# Editing a minibinder against a plasmid protein from an uncultured bacterium

Target, an uncultured bacterium plasmid protein (possibly one domain of it): MPRVVAFLDDGVIKNLKELYKNSDKSLSKIISELVDIGYRVKQHHEVQKVDLQEEKKAELTDKHTEYLLRTMAVVADTYRCVRNEKSKYKEEDIDNVLDTIISNTQSYINGKLGKNR

Starting minibinder: SPEEEMIRKLRIAMQIARSFVKEAFDIRDNDDLSPEEKQKITDAKLRSAFSRIAALSDDPEIAKLSKEFVDKLINQ

Backbone model:
Amino acid sequence: MPRVVAFLDDGVIKNLKELYKNSDKSLSKIISELVDIGYRVKQHHEVQKVDLQEEKKAELTDKHTEYLLRTMAVVADTYRCVRNEKSKYKEEDIDNVLDTIISNTQSYINGKLGKNR
Amino acid sequence: SPEEEMIRKLRIAMQIARSFVKEAFDIRDNDDLSPEEKQKITDAKLRSAFSRIAALSDDPEIAKLSKEFVDKLINQ
């Protein structure tokens, strides 16, 4: 059985003594159990943190794709205008549509970053 | 940061789109070009714009769908 030596804060030692006072277990057993519990809690928090990061990254990627596709749709509509085909937007409105996409993108990103203005 | 990278790429996409809008209408209005020349030049610029915007996505499916869509637009 390997021996470990650690310095513990006075508050931790006080709590250990209280647990020991109310227990039939050795102090070593109590410490072992608490370290195991603490380790398991830390491992669980790390897994949850990674899962949340992956979820946030996926959401951002979906929005990036959406705005790229909207930009391509404006390019396609401009091409239709030039070919005198049915288009969604009038020639004079296309620059304003692009401005709207940029503004909406900026507002989305500012909202995600928690930025003002 | 991922958010800052997204906005940077979207600004590049907007620059590509605005450039195409200006060039496409300038080509349409260029009386020195035949209708065949106008269509050939505009089609090449459309393909370039779509390819450059699609390249800003990390998803290879976007590049594939973009190419298919451009082919449909030009060959309809």

All structures and outcomes here were computed, with no affinity measurements behind them.

## F25E+L46M

F25E+L46M ranked far lower than the starting design. In the binder's first helix, Phe25 had rested against target Thr78, Cys81, Val82, Glu91 and Ile94, while Leu46 in the second helix met target Tyr79. The variant could not be placed reliably. A carboxylate probably suited that largely nonpolar patch poorly, especially beside target Glu91, though Met46 may have contributed.

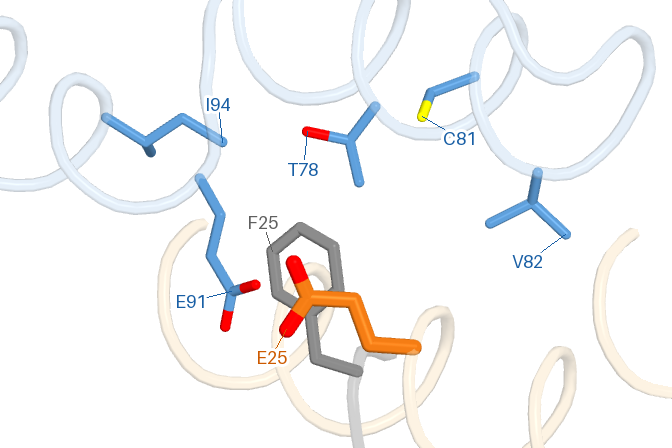
F25E is shown with target Thr78, Cys81, Val82, Glu91 and Ile94, with the old side chain gray, the new one orange and the target's residues blue. Here and below, any dashes link polar atoms that lie close in one sampled model; the text follows the consensus of the predictions, so the two can differ.

## R18E+A24P

Predicted affinity fell steeply with R18E+A24P, and the modelled pose became uncertain. Binder Arg18 had formed a salt bridge with target Asp99 and leaned on Leu98, whereas binder Ala24 only grazed target Thr78 and Val82. Either edit could have done the damage: glutamate would face a like charge, and proline tends to disrupt a helix.

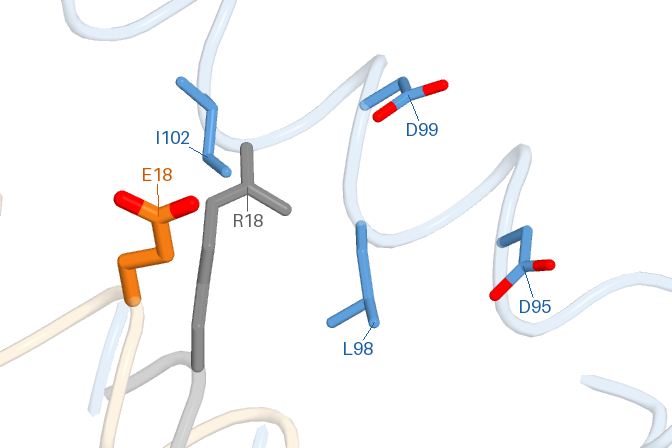
R18E is shown with target Asp95, Leu98, Asp99 and Ile102.

## M14Q

M14Q ranked higher and became the incumbent. Met14, in the binder's first helix, had made nonpolar contact with target Thr71, Ile101 and Ile102. Glutamine kept the Ile102 contact and added a hydrogen bond to target Thr105. The site apparently rewarded a side chain of similar length whose polar tip could pair with the threonine hydroxyl.

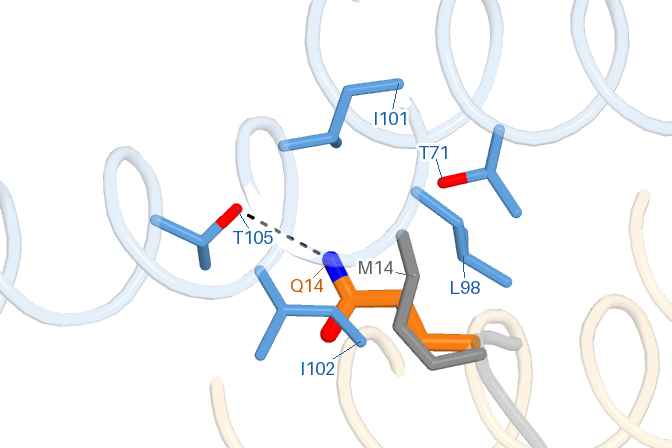
M14Q is shown with target Thr71, Leu98, Ile101, Ile102 and Thr105.

## E3L+V21I

E3L+V21I left the ranking about level, so the incumbent stayed. Near the binder's N-terminus, Glu3 had lain against target Leu60, while leucine only brushed Leu60 and Asn116. Binder Ile21 kept valine's contacts with target Thr78 and Ile94 and also reached Leu98. Both edits may have been neutral, or a small gain may have offset a small loss.

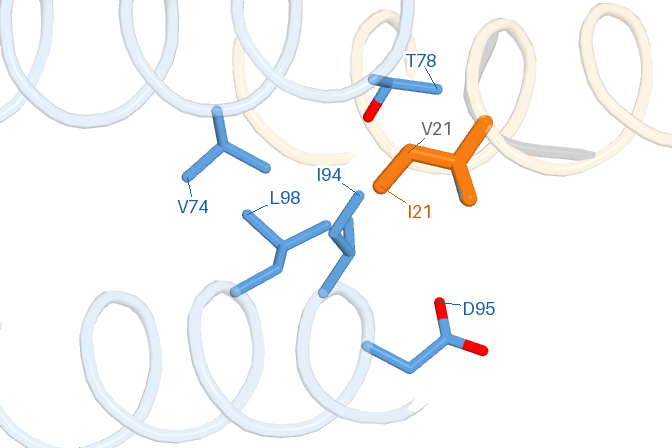
V21I is shown with target Val74, Thr78, Ile94, Asp95 and Leu98.

## M6T+L46W

By the model, M6T+L46W was much less likely to bind, and no dependable complex emerged. Binder Met6 had stretched across target Leu60, Thr61 and His64, a span that threonine is probably too short to cover. Tryptophan may also have crowded the space where binder Leu46 met target Tyr79. The two effects could not be separated.

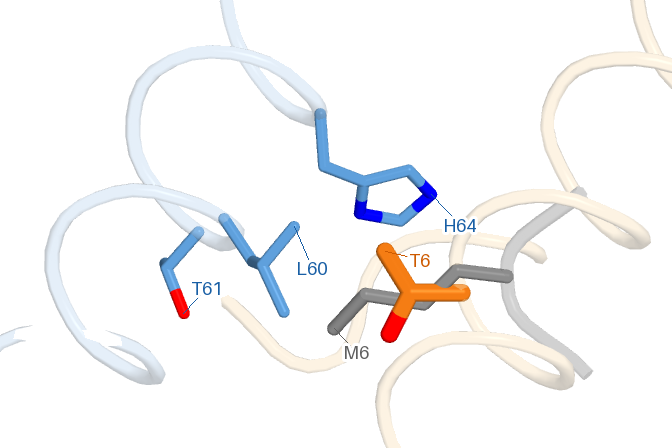
M6T is shown with target Leu60, Thr61 and His64.

## L46A+Q76L

L46A+Q76L was inferior by the score. Binder Ala46 still reached target Tyr79. At the binder's C-terminus, Gln76 had skimmed target Arg83 and Glu85; leucine instead lay against Lys88 and Tyr89, with a backbone hydrogen bond to Lys88.

Despite some new contacts elsewhere, binder Leu10 lost target Thr105, binder Ala17 lost target Leu98, and binder Arg18 lost a salt bridge to target Asp95. A shift in the pose may have cost more than the tail gained.

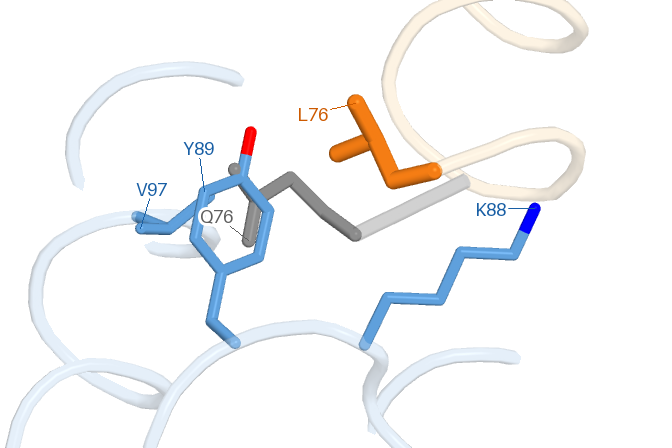
Q76L is shown with target Lys88, Tyr89 and Val97, with the old binder laid onto the new pose.

## I7A+D58F

With I7A+D58F, predicted affinity rose, and both edits joined Gln14 in the incumbent. Binder Ala7 retained isoleucine's contact with target Ile109, and binder Glu3 now reached target Leu113. In the loop between the binder's second and third helices, Asp58 had lacked a stable partner, but phenylalanine settled against target His64. The new ring contact was a plausible source of the gain, although the smaller residue at 7 may also have helped.

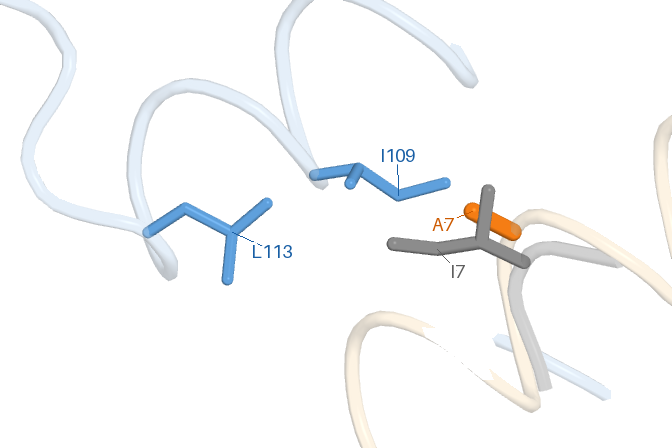
I7A is shown with target Ile109 and Leu113.

## R28G

R28G alone ranked far lower than the incumbent. Arg28, late in the binder's first helix, had lain along target Val82 and formed a salt bridge with Glu91; glycine did neither. Binder Gln14 also lost its hydrogen bond to target Thr105, and new contacts from binder Gln39 and Ser66 did not compensate. Arginine's long stem and charged tip probably both mattered, and glycine may have loosened the helix too.

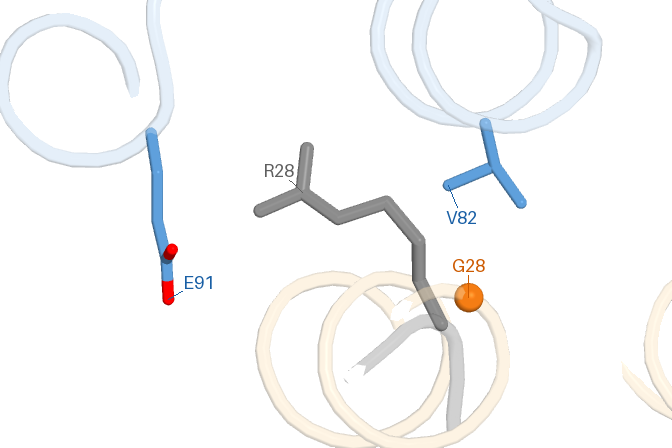
R28G is shown with target Val82 and Glu91.

## A17Q+F20H

A17Q+F20H was greatly inferior by the score, with no trustworthy binding pose. Binder Ala17 had sat against target Leu98, and binder Phe20 against target Val75, Thr78 and Tyr79. Both edits put polar groups onto the largely nonpolar face of the first helix. Glutamine may have lacked room, or histidine may have filled the phenylalanine site poorly.

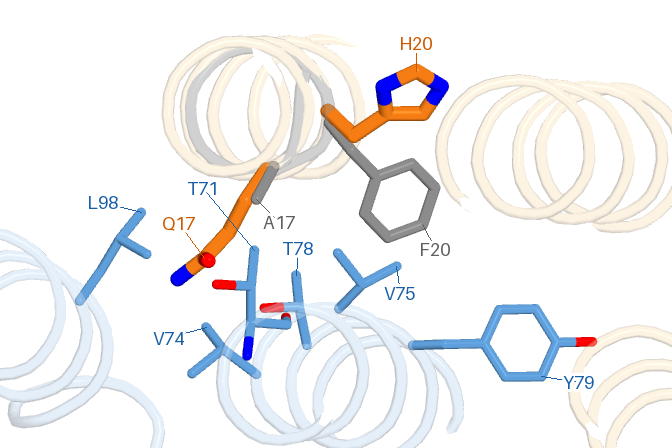
A17Q and F20H are shown with target Thr71, Val74, Val75, Thr78, Tyr79 and Leu98, with the variant laid onto the earlier design's pose.

## F25A+I62E

The model judged F25A+I62E far less likely to bind and could not settle on a pose. Alanine removed the binder ring that had covered target Thr78, Cys81, Val82, Glu91 and Ile94. In the binder's third helix, glutamate replaced an isoleucine that had touched target Leu69. Lost nonpolar packing at either site could explain the result.

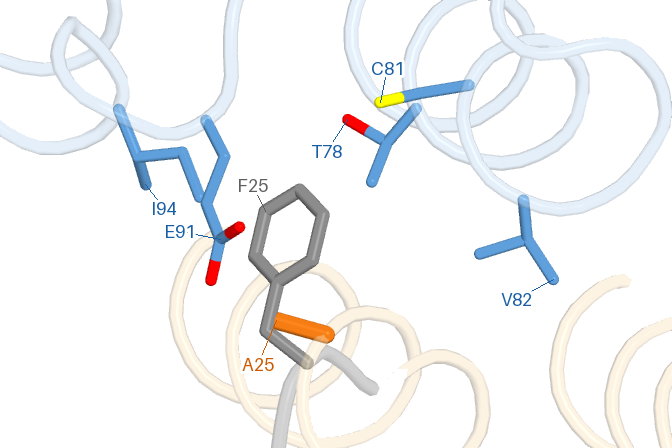
F25A is shown with target Thr78, Cys81, Val82, Glu91 and Ile94.

## K9R+D59K

K9R+D59K was superior by the score and was carried forward with Ala7, Gln14 and Phe58. Binder Arg9, like the lysine before it, made only glancing contact with target His64. In the binder's loop, Asp59 had had no lasting partner, whereas lysine lay against target Thr61 and Thr65 and formed a salt bridge with Asp62. Turning a like charge into a complementary one was the likelier explanation, though D59K was never tested alone.

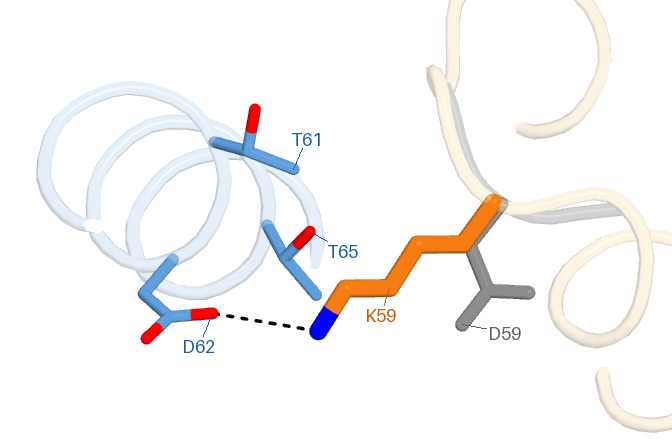
D59K is shown with target Thr61, Asp62 and Thr65.

## Q14R+D43Y

Predicted affinity fell sharply for Q14R+D43Y. Binder Arg14 kept target Ile102 and gained a salt bridge to Asp99, but gave up glutamine's contact with Thr71 and its hydrogen bond to Thr105. Binder Tyr43 still touched target Tyr79, without the hydrogen bond that aspartate had made.

Other contacts were reshuffled, including the loss of binder Arg18's contact with target Leu98. The new salt bridge apparently could not make up for the lost interactions.

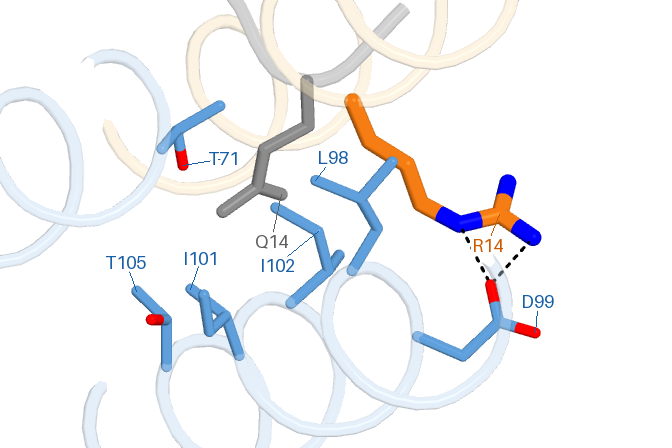
Q14R is shown with target Thr71, Leu98, Asp99, Ile101, Ile102 and Thr105.

## I62F+Q76K

I62F+Q76K ranked about even with the incumbent and was not kept. Binder Ile62 had by then only skirted target Thr65 and Leu69, while phenylalanine engaged Leu68, Leu69 and Met72. Binder Lys76 turned a faint contact with target Glu85 into a salt bridge, but also approached the positive Arg83. That repulsion, together with binder Phe50 losing target Ala76, may have cancelled the gains.

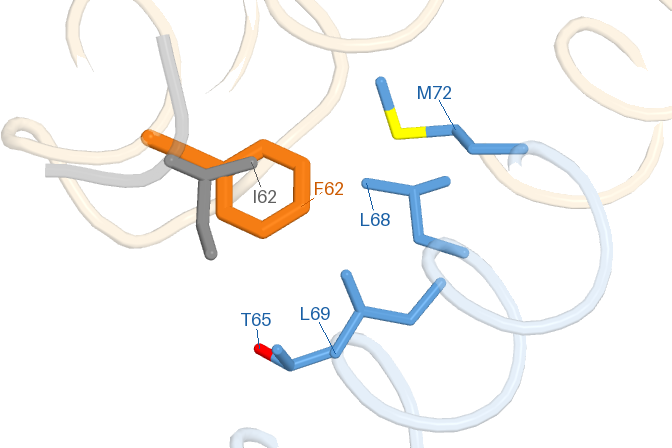
I62F is shown with target Thr65, Leu68, Leu69 and Met72.

## I74W

The single edit I74W ranked much lower. Ile74, in the binder's third helix, had made a backbone hydrogen bond to target Arg83; tryptophan lost it and only grazed Asp77. Binder Phe69 and Leu73 both came away from target Ala76, and binder Arg18 lost its salt bridge to target Asp95. Since the original bond came from the backbone, the bulky ring probably acted indirectly by displacing the helix.

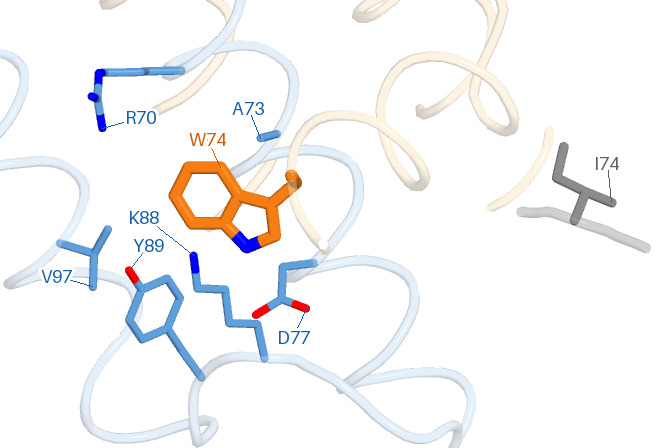
I74W is shown with target Arg70, Ala73, Asp77, Lys88, Tyr89 and Val97, with the old binder laid onto the new pose.

## L73A

L73A brought a large fall in predicted affinity. Binder Leu73 had nestled among target Ala76, Tyr79 and Arg80, but alanine kept only a slight touch on Tyr79. Binder Phe25 regained target Ile94, which was not enough. Alanine is comfortable in helices, so the loss most likely reflected the missing nonpolar bulk.

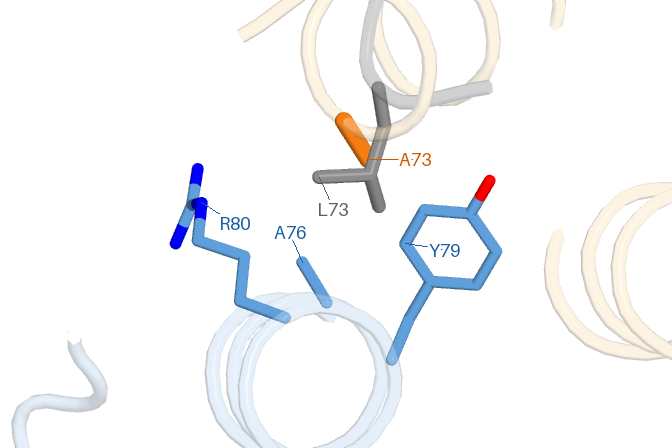
L73A is shown with target Ala76, Tyr79 and Arg80.

## E4W+A49L

E4W+A49L was neither superior nor inferior by the score, and the incumbent remained. Both larger side chains firmed up marginal contacts: binder Trp4 with target Leu113, and binder Leu49 with target Val75. Binder Gln14 also gained a hydrogen bond to target Thr71. However, binder Ala17, Phe20 and Phe50 lost target Leu98, Tyr79 and Ala76, respectively, so the added bulk seemed to trade one set of contacts for another.

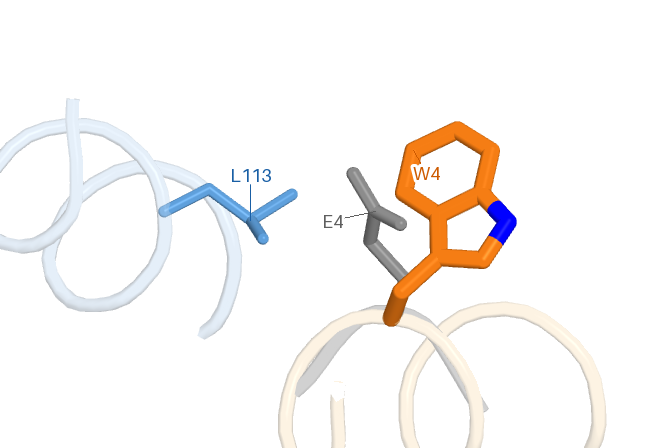
E4W is shown with target Leu113.

## F25L+L46I

F25L+L46I ranked lower than the incumbent. Binder Leu25 reached only target Glu91, leaving phenylalanine's other partners, Thr78, Cys81 and Val82. Binder Ile46 kept target Tyr79 and added Val75, while binder Phe50 lost target Ala76. Together with the glutamate and alanine variants, this suggested that position 25 needed a broad nonpolar ring, although each also carried another edit.

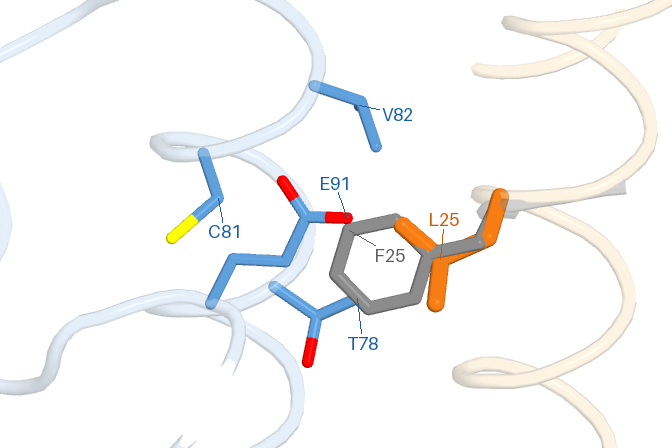
F25L is shown with target Thr78, Cys81, Val82 and Glu91.

## The resulting design

The best design combined I7A+K9R+M14Q+D58F+D59K. It ranked far higher than the start, with a confidently predicted interface.

Final sequence: SPEEEMARRLRIAQQIARSFVKEAFDIRDNDDLSPEEKQKITDAKLRSAFSRIAALSFKPEIAKLSKEFVDKLINQ

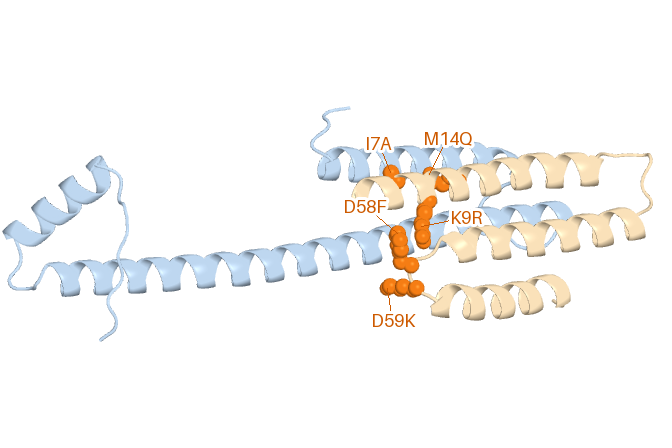
The whole final complex is shown with the target pale blue, the binder pale orange and the side chains that differ from the start as orange spheres.

## What this target wants from a binder

The predictions favored a nonpolar face laid along the target's helices. Binder Met6 and Leu10 covered the region around target His64, while Phe20, Val21 and Phe25 surrounded target Thr78. Binder Leu46, Phe50, Ile53 and Leu73 covered the stretch from target Leu68 to Arg80. Single edits supported keeping leucine's bulk at 73 and avoiding tryptophan at 74, whose backbone bonded to target Arg83. The case for rings at 20 and 25 and leucine at 46 rested on paired edits.

The model also favored polar groups with matching partners. The clearest were binder Gln14 with target Thr105 and binder Arg28 with target Glu91. Paired edits further pointed to a positive residue at binder position 18 facing target Asp95 and Asp99, another at 59 facing target Asp62, and a ring at 58 against target His64.

The predictions argued against shrinking the large anchoring side chains, putting acids opposite the target's acids, and placing glycine or proline in the first helix. Extra contacts brought no predicted benefit in several variants that also lost established ones.